Mutations in an antibody Fv modelled against a DUF1876 domain protein

The target is a DUF1876 domain-containing protein from Actinomycetes.

Target sequence: MSSSHQTWKTKIDIEDEGRSCRAEARLQGKTSRGLVGEGSAQAKPGDEYDAAIGHELAAARALSDLSYQLLYQGARDIEAHTHQEVTELRER

Starting Fv, with each chain numbered sequentially: VH: EVKLVESGGGLGQPGGSLRLSCATSGFAFSLYDMNWARQPPGKALEWLGFIRNSYFGGTTEYSASVKGRFTISRDNSQGILYLQMNTLRAEDSATYYCARLVRHELNYWGQGTSVTVSS VL: DVLMTQTPLSLPVSLGDQASISCRFSQSSFQYEPPPKVEWYLQKSGQSPKLLIYKTSNRASGVPDRFSGSGSGTDFTLKISRVEAEDLGVYYCFQSSDHSATFGGGTKLEIK

A model of the two together, with the target as the first chain:
Amino acid sequence: MSSSHQTWKTKIDIEDEGRSCRAEARLQGKTSRGLVGEGSAQAKPGDEYDAAIGHELAAARALSDLSYQLLYQGARDIEAHTHQEVTELRER
Amino acid sequence: EVKLVESGGGLGQPGGSLRLSCATSGFAFSLYDMNWARQPPGKALEWLGFIRNSYFGGTTEYSASVKGRFTISRDNSQGILYLQMNTLRAEDSATYYCARLVRHELNYWGQGTSVTVSS
Amino acid sequence: DVLMTQTPLSLPVSLGDQASISCRFSQSSFQYEPPPKVEWYLQKSGQSPKLLIYKTSNRASGVPDRFSGSGSGTDFTLKISRVEAEDLGVYYCFQSSDHSATFGGGTKLEIK
């Protein structure tokens, strides 16, 4: 009848505090595990804080962390599903 | 269960080379970054470097103390991590550990292999 | 490279005492580096290190709640509310980034 379709969304929340910025990248979706990646950026003492730079770098790092969290979750799910370690050597 | 087993330690000569191996089992090796660390007798742990998983390029980073002398590599098909130690120095004498270190609670260490560098 | 200073180097205690271990590291000179977070490890004699705390304050699975981690900026603390015999050994703080990692110099927790 119809094909299966899944949509996941990433919501990035960004908060500045003084000379630093913190970002959370939250994975959202019916079938997602609700994983959260975190990232941050901090201007050196004595330098002016540019919020645009802080936001860009913190968000990029949050997305990178979320990518790692997804990879680790996938690895764990594969390992649990197969009841075996997943390496090219395990099958020889 | 996750296992990491180092081998290849022993006696080395100053200026010489040794190659350490870390045999892994119980996890999807190619999906994880892998690390080397060492501990001289009676001294603190020292991180040496890591090699990224294949999905993030398999690239390496090293501590300043070993950069240019040591090389980390991996064989994802066999699940083996390597440390090539060149230009050995007396201060390289230590127990060497391989480790799976993530910024989460799922960190695993091998039992270590001893390296002694003498004149 | 990040310089980490861990204090004290030796911490003699009686069983049941509170213990506090400090880890401080240099701020990076590179603009917009992340504020650091630390892990804490315990290494007992003849054993490999064991993770106690990750991301500054989260206890690893199976770690008793008498262990707590805290800190921000460049100053981080591990506290043990009531030291037990199984807690003796050497404690290390650990910090990592996308490009490097560093252990602190260690703190030996030992009986007076």

All structures and binding outcomes here are computed, and none has been tested experimentally.

(1) Light-chain p.Pro34Asp replaces a CDR-L1 proline resting against target Arg61. The predicted effect is favorable, and this variant becomes the parent. Asp34 keeps that contact and hydrogen-bonds to the side chain and backbone of target Ser40. Elsewhere, heavy-chain Tyr32 gains a bond to target Glu79 while bonds to target Lys44, Glu85 and Glu88 disappear, so the Ser40 bonds need not explain the gain.

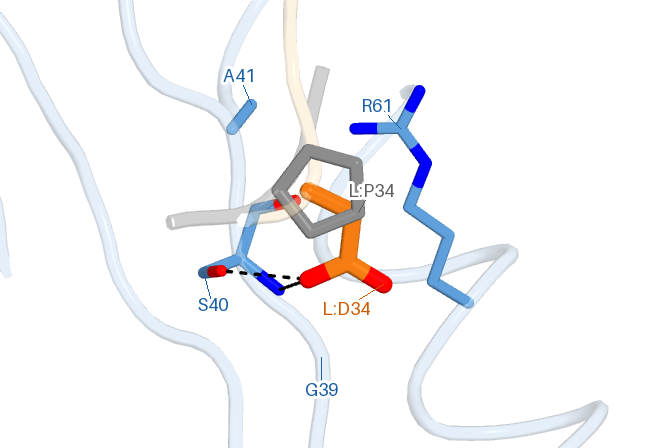
Light-chain p.Pro34Asp beside target Ser40 and Arg61, with the old side chain gray, the new one orange and target residues blue. Here and below, any dashes link polar atoms that lie close in one sampled model; only those that persist from model to model count as bonds in the text.

(2) Light-chain p.Ser28Glu alters a CDR-L1 residue that only grazes target Lys44. The variant is expected to bind about as well as the parent, which is retained. Glu28 finds no lasting partner, suggesting a peripheral position.

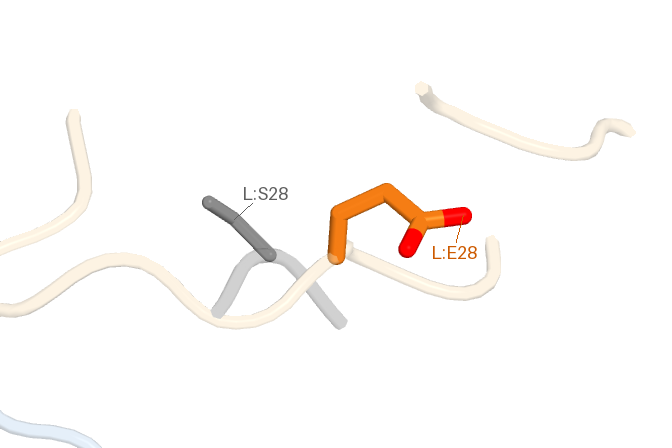
Light-chain p.Ser28Glu, with no target residue near enough to draw.

(3) Heavy-chain p.Asp33Glu lengthens a CDR-H1 side chain that touches and hydrogen-bonds to target Tyr68. The predicted effect on binding is negative, and the mutation is dropped. Glu33 merely brushes target Tyr68 and Tyr72. With the charge unchanged, the extra methylene probably misplaces the carboxylate.

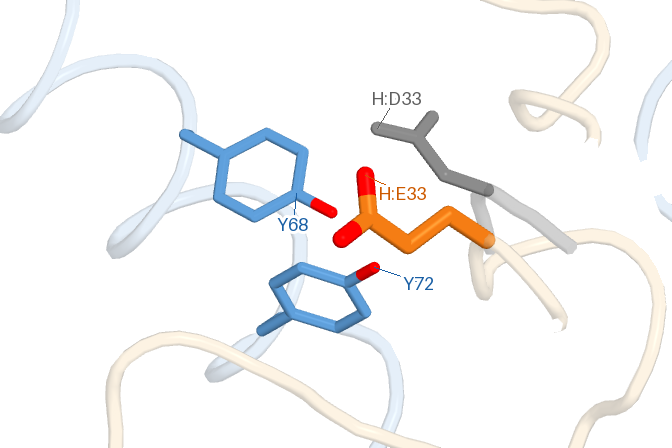
Heavy-chain p.Asp33Glu near target Tyr68 and Tyr72.

(4) Light-chain p.Tyr32Asp replaces a CDR-L1 ring that lies against target Tyr49, Ile53, Gly54 and Leu57 and bonds to the target's Asp50 backbone. The modelled outcome is a decline, and the parent stands. Asp32 has only marginal contact with target Arg61, the pose shifts, and light-chain Glu33 loses its backbone bond to target Gln42. A short, charged side chain seems unable to fill this largely nonpolar site.

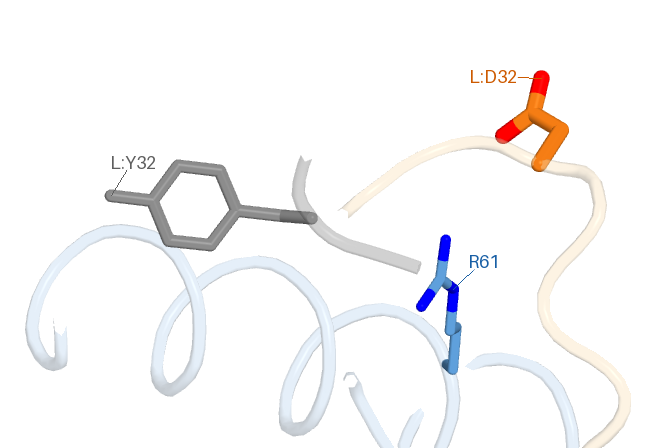
Light-chain p.Tyr32Asp near target Arg61, with the old binder laid onto the new pose.

(5) Light-chain p.Ser28Asp and p.Pro35Ile change CDR-L1 residues that respectively skim target Lys44 and rest on target Gln42. The Fv becomes a tighter predicted binder, and both are kept. Asp28 remains marginal, whereas Ile35 contacts Ser40 and Gln42 on a target strand and forms a backbone bond to Ser40. Heavy-chain Leu31 also gains contact with target Leu71. Isoleucine, with a branched side chain and the backbone NH that proline lacks, is the likelier contributor, although neither mutation is isolated.

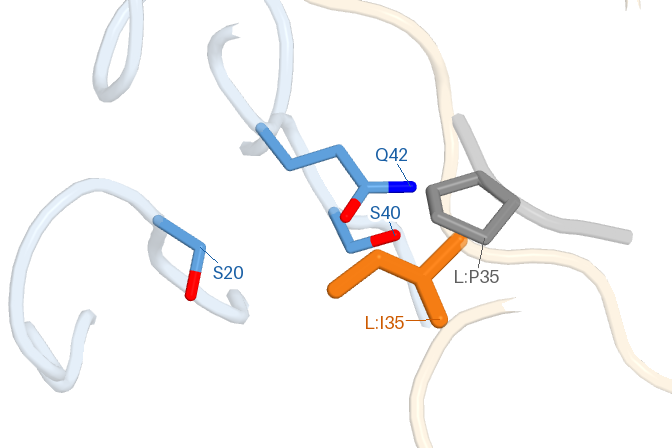
Light-chain p.Pro35Ile beside target Ser20, Ser40 and Gln42.

(6) Light-chain p.Gln31Lys, p.Asp34Pro and p.Asp98Gly are combined. In the parent, Gln31 grazes target Gln42 and Asp47, Asp34 engages target Ser40 and Arg61, and Asp98 in CDR-L3 has no steady contact. Predicted binding is essentially unchanged, and the parent remains. Lys31 meets target Asp47, Pro34 trades the Ser40 bonds for a backbone bond to target Gln42, and Gly98 stays unengaged. Gains and losses may cancel.

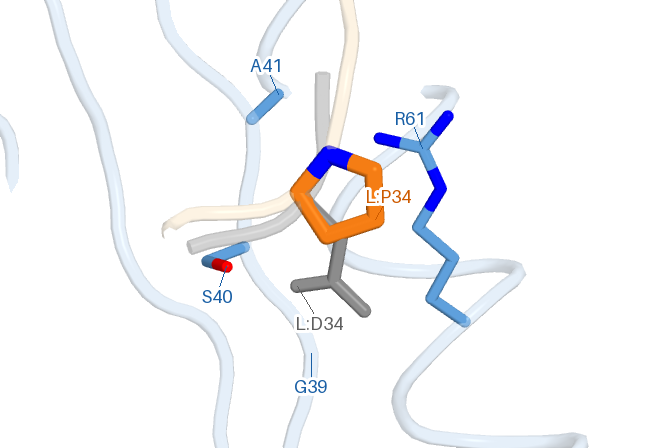
Light-chain p.Asp34Pro near target Ser40 and Arg61.

(7) Heavy-chain p.Tyr32Phe and p.Arg52Gly accompany light-chain p.Tyr32Leu. Heavy-chain Tyr32 in CDR-H1 touches target Tyr72 and Ala75 and bonds to target Glu79; Arg52 in CDR-H2 skims target Tyr68; light-chain Tyr32 fills its nonpolar site. The predicted effect is unfavorable, and the set is discarded. The pose shifts, Phe32 loses Glu79, and Gly52 makes no lasting contact. Leu32 keeps much of the packing but loses the bonds to target Gln42 and Asp50. Removing both tyrosine hydroxyls plausibly matters, but the mutations cannot be separated.

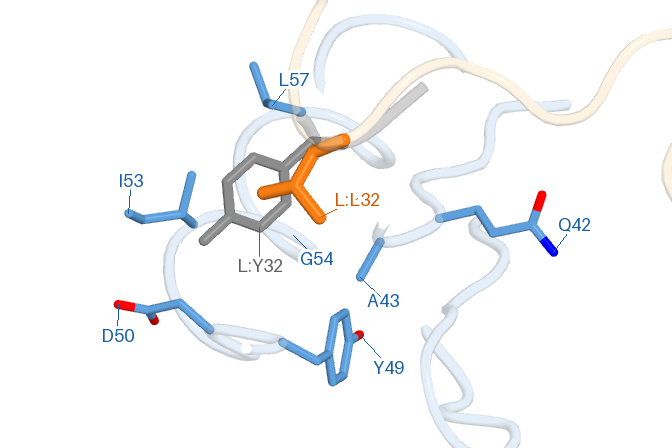
Light-chain p.Tyr32Leu among target Tyr49, Asp50, Ile53 and Leu57.

(8) Heavy-chain p.Tyr32Leu and light-chain p.Tyr32Arg replace the same two tyrosines, centered on target Ala75 and Leu57 respectively. The variant is expected to be far less able to bind and is rejected. Heavy-chain Leu32 hardly reaches target Tyr72 and Ala75 and loses Glu79. Light-chain Arg32 retains target Asp50, Ile53, Leu57 and Arg61 but loses Gln42, Tyr49 and Gly54. Losing both broad aromatic surfaces is a likely cause, with each one's share unknown.

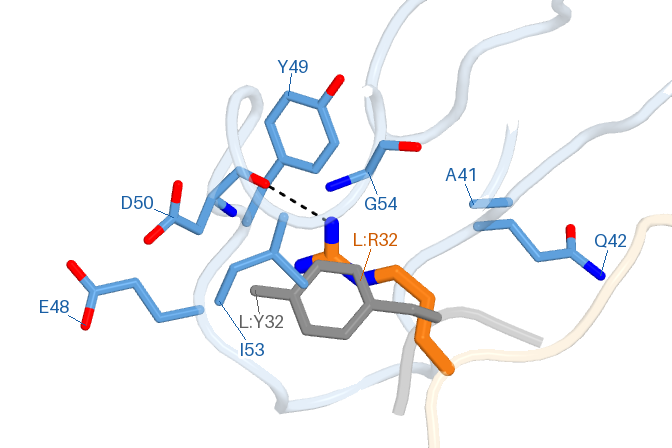
Light-chain p.Tyr32Arg near target Tyr49, Asp50 and Ile53.

(9) Light-chain p.Asp34Pro alone replaces the aspartate bonded to target Ser40. The predicted effect is neutral, and Asp34 stays. Pro34 touches only target Arg61, but light-chain Gln31 gains bonds to the target backbone at Lys44 and Glu48, which may compensate.

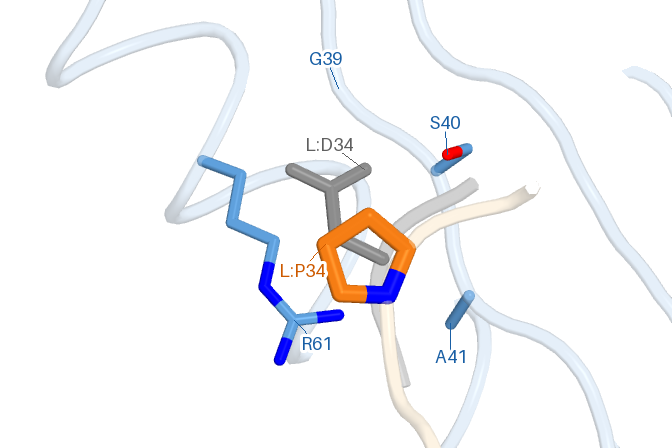
Light-chain p.Asp34Pro beside target Ser40, Ala41 and Arg61.

(10) Heavy-chain p.Arg103Asn changes a CDR-H3 residue with no stable target contact. The modelled outcome is an improvement, giving a new parent. Asn103 hydrogen-bonds to target Gln69, lies against target Tyr72 and bonds to it through its own backbone. The short amide appears to fit this helix face better than a long, flexible arginine.

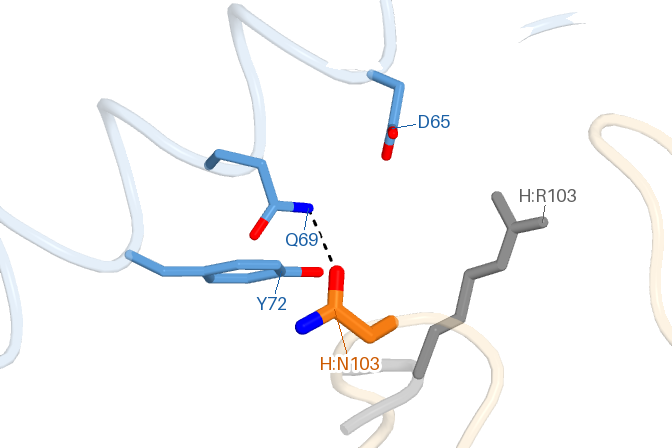
Heavy-chain p.Arg103Asn near target Asp65, Gln69 and Tyr72.

(11) Light-chain p.Asp34Pro is applied to this parent, where Asp34 still engages target Ser40 and Arg61. Predicted binding is neither tighter nor weaker, so the parent is kept. The Ser40 bonds vanish, while light-chain Lys55 gains a salt bridge to target Glu38. Those bonds again appear replaceable.

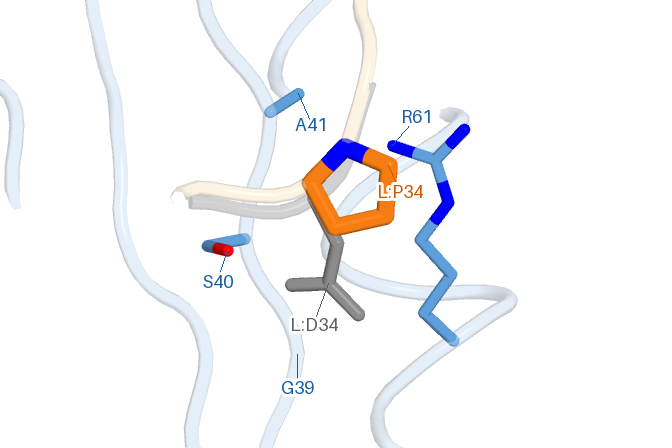
Light-chain p.Asp34Pro with target Gly39, Ser40 and Arg61.

(12) Heavy-chain p.Tyr55Val and p.Leu101Gln join light-chain p.Asp34Pro. Tyr55 in CDR-H2 rests on target Leu71, Leu101 in CDR-H3 grazes target Tyr72, and Asp34 bonds to target Ser40. Predicted binding is improved, and all three are carried forward. Val55 and Gln101 keep their predecessors' contacts, while heavy-chain Asn103 loses its packing against Tyr72. Pro34 gives up Ser40, and light-chain Gln31 bonds to target Lys44 and Glu48. Because proline alone is neutral, the heavy-chain mutations probably contribute, but their contacts do not show how.

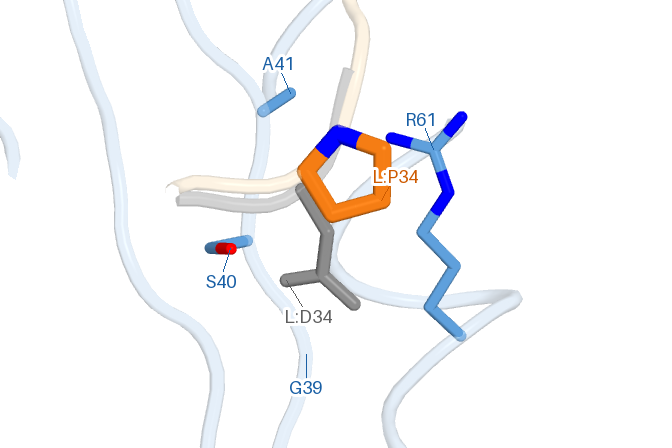
Light-chain p.Asp34Pro next to target Ser40 and Arg61.

(13) Heavy-chain p.Asn53Trp enlarges a CDR-H2 residue touching target Leu71. The predicted effect is strongly unfavorable, and Asn53 is retained. Trp53 adds contact with target Tyr68, but heavy-chain Ala28 and Tyr32 both lose target Glu79, and Tyr32 exchanges target Ala75 for Tyr72. The bulky indole may push CDR-H1 out of place.

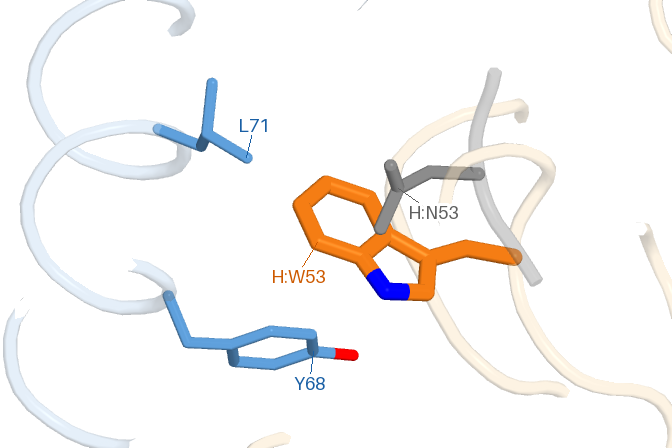
Heavy-chain p.Asn53Trp against target Tyr68 and Leu71.

(14) Heavy-chain p.Phe27Tyr alters a CDR-H1 residue brushing target Glu79, and light-chain p.Ser29Met alters a CDR-L1 residue whose backbone bonds to target Lys44. The variant is expected to bind about equally well and is not adopted. Tyr27 remains marginal. Met29 lies against Lys44, perhaps offsetting the loss of both that bond and light-chain Gln31's hold on Lys44.

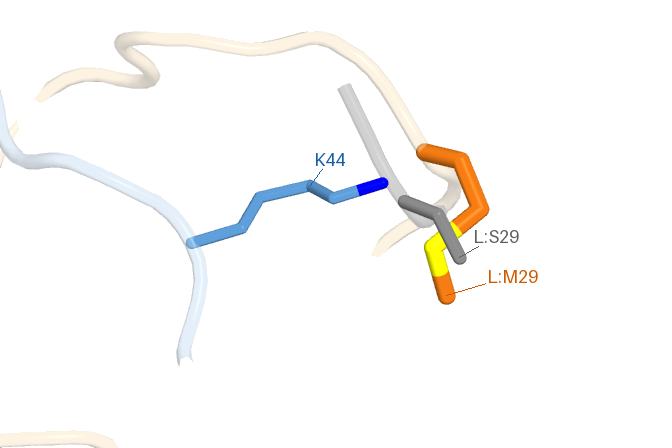
Light-chain p.Ser29Met beside target Lys44.

(15) Light-chain p.Pro34Thr replaces the restored proline against target Arg61. The predicted effect is neutral, and proline stays. Thr34 hydrogen-bonds to Arg61, but light-chain Gln31 loses its bonds to target Lys44 and Glu48, suggesting another even exchange.

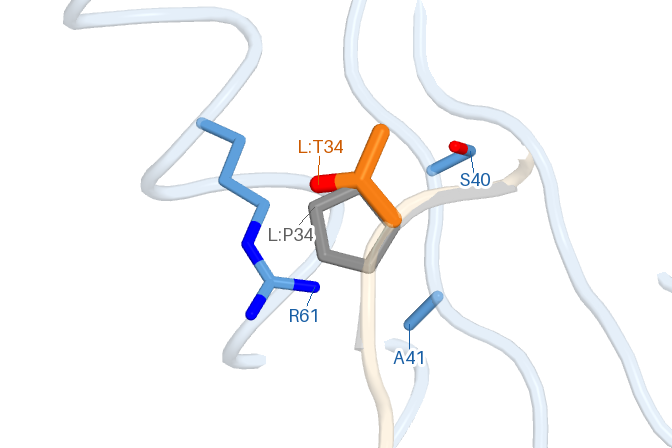
Light-chain p.Pro34Thr near target Ser40 and Arg61.

(16) Light-chain p.Phe30Trp, p.Gln31Val and p.Tyr32Trp remodel CDR-L1, where Phe30 is unengaged, Gln31 bonds to target Lys44 and Glu48, and Tyr32 occupies its nonpolar site. The modelled outcome is no appreciable change, and the parent stands. Trp30 covers target Gln42 through Pro45, while Val31 disengages. Trp32 preserves the packing but lacks tyrosine's bonds to target Gln42 and Asp50. Added aromatic surface may balance the lost hydrogen bonds.

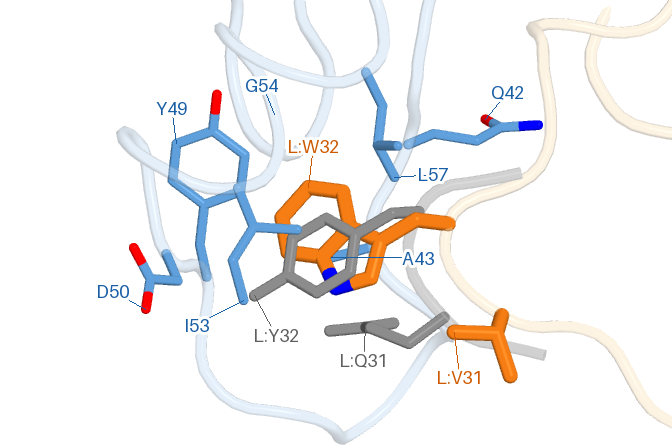
Light-chain p.Tyr32Trp and p.Gln31Val near target Gln42, Tyr49, Ile53 and Leu57.

Variant 12 is the best design overall, with a confidently modelled interface and far better predicted binding than the start. It carries heavy-chain p.Tyr55Val, p.Leu101Gln and p.Arg103Asn and light-chain p.Ser28Asp and p.Pro35Ile; light-chain position 34 is back to proline.

Final Fv: VH: EVKLVESGGGLGQPGGSLRLSCATSGFAFSLYDMNWARQPPGKALEWLGFIRNSVFGGTTEYSASVKGRFTISRDNSQGILYLQMNTLRAEDSATYYCARQVNHELNYWGQGTSVTVSS VL: DVLMTQTPLSLPVSLGDQASISCRFSQDSFQYEPIPKVEWYLQKSGQSPKLLIYKTSNRASGVPDRFSGSGSGTDFTLKISRVEAEDLGVYYCFQSSDHSATFGGGTKLEIK

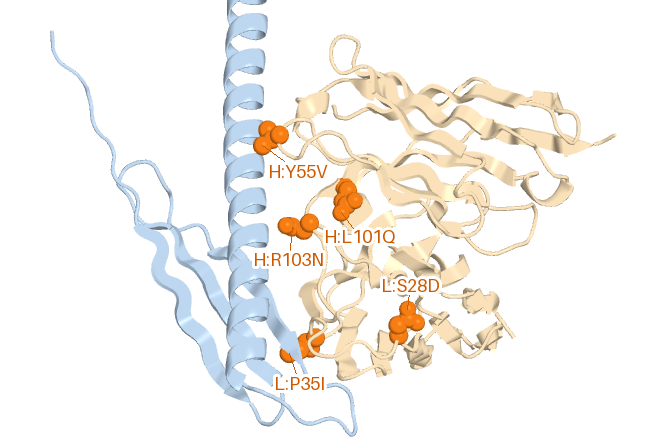
The final complex, with the target pale blue, the binder pale orange and side chains that differ from the start as orange spheres.

The predictions favor a binder that holds two regions of this target. The first, around target Tyr49, Ile53, Gly54 and Leu57, suits a large aromatic at light-chain position 32: tyrosine, or tryptophan in the one combination tried. Nearby, light-chain Ile35 and the CDR-L1 backbone engage target Ser40 and Gln42, and light-chain Lys37 and Lys55 pair with target Glu38. Light-chain position 34 accepts proline, aspartate or threonine.

The second region is the target helix face from Ser67 to Glu79. Here the predictions favor short polar heavy-chain residues, Asp33 for target Tyr68 and Asn103 for target Gln69 and Tyr72, together with heavy-chain Tyr32 for target Glu79 and nonpolar heavy-chain Leu31, Val55 and Phe56 around target Leu71. They disfavor a nonaromatic residue at light-chain position 32, a longer acid at heavy-chain position 33 and tryptophan's bulk at heavy-chain position 53.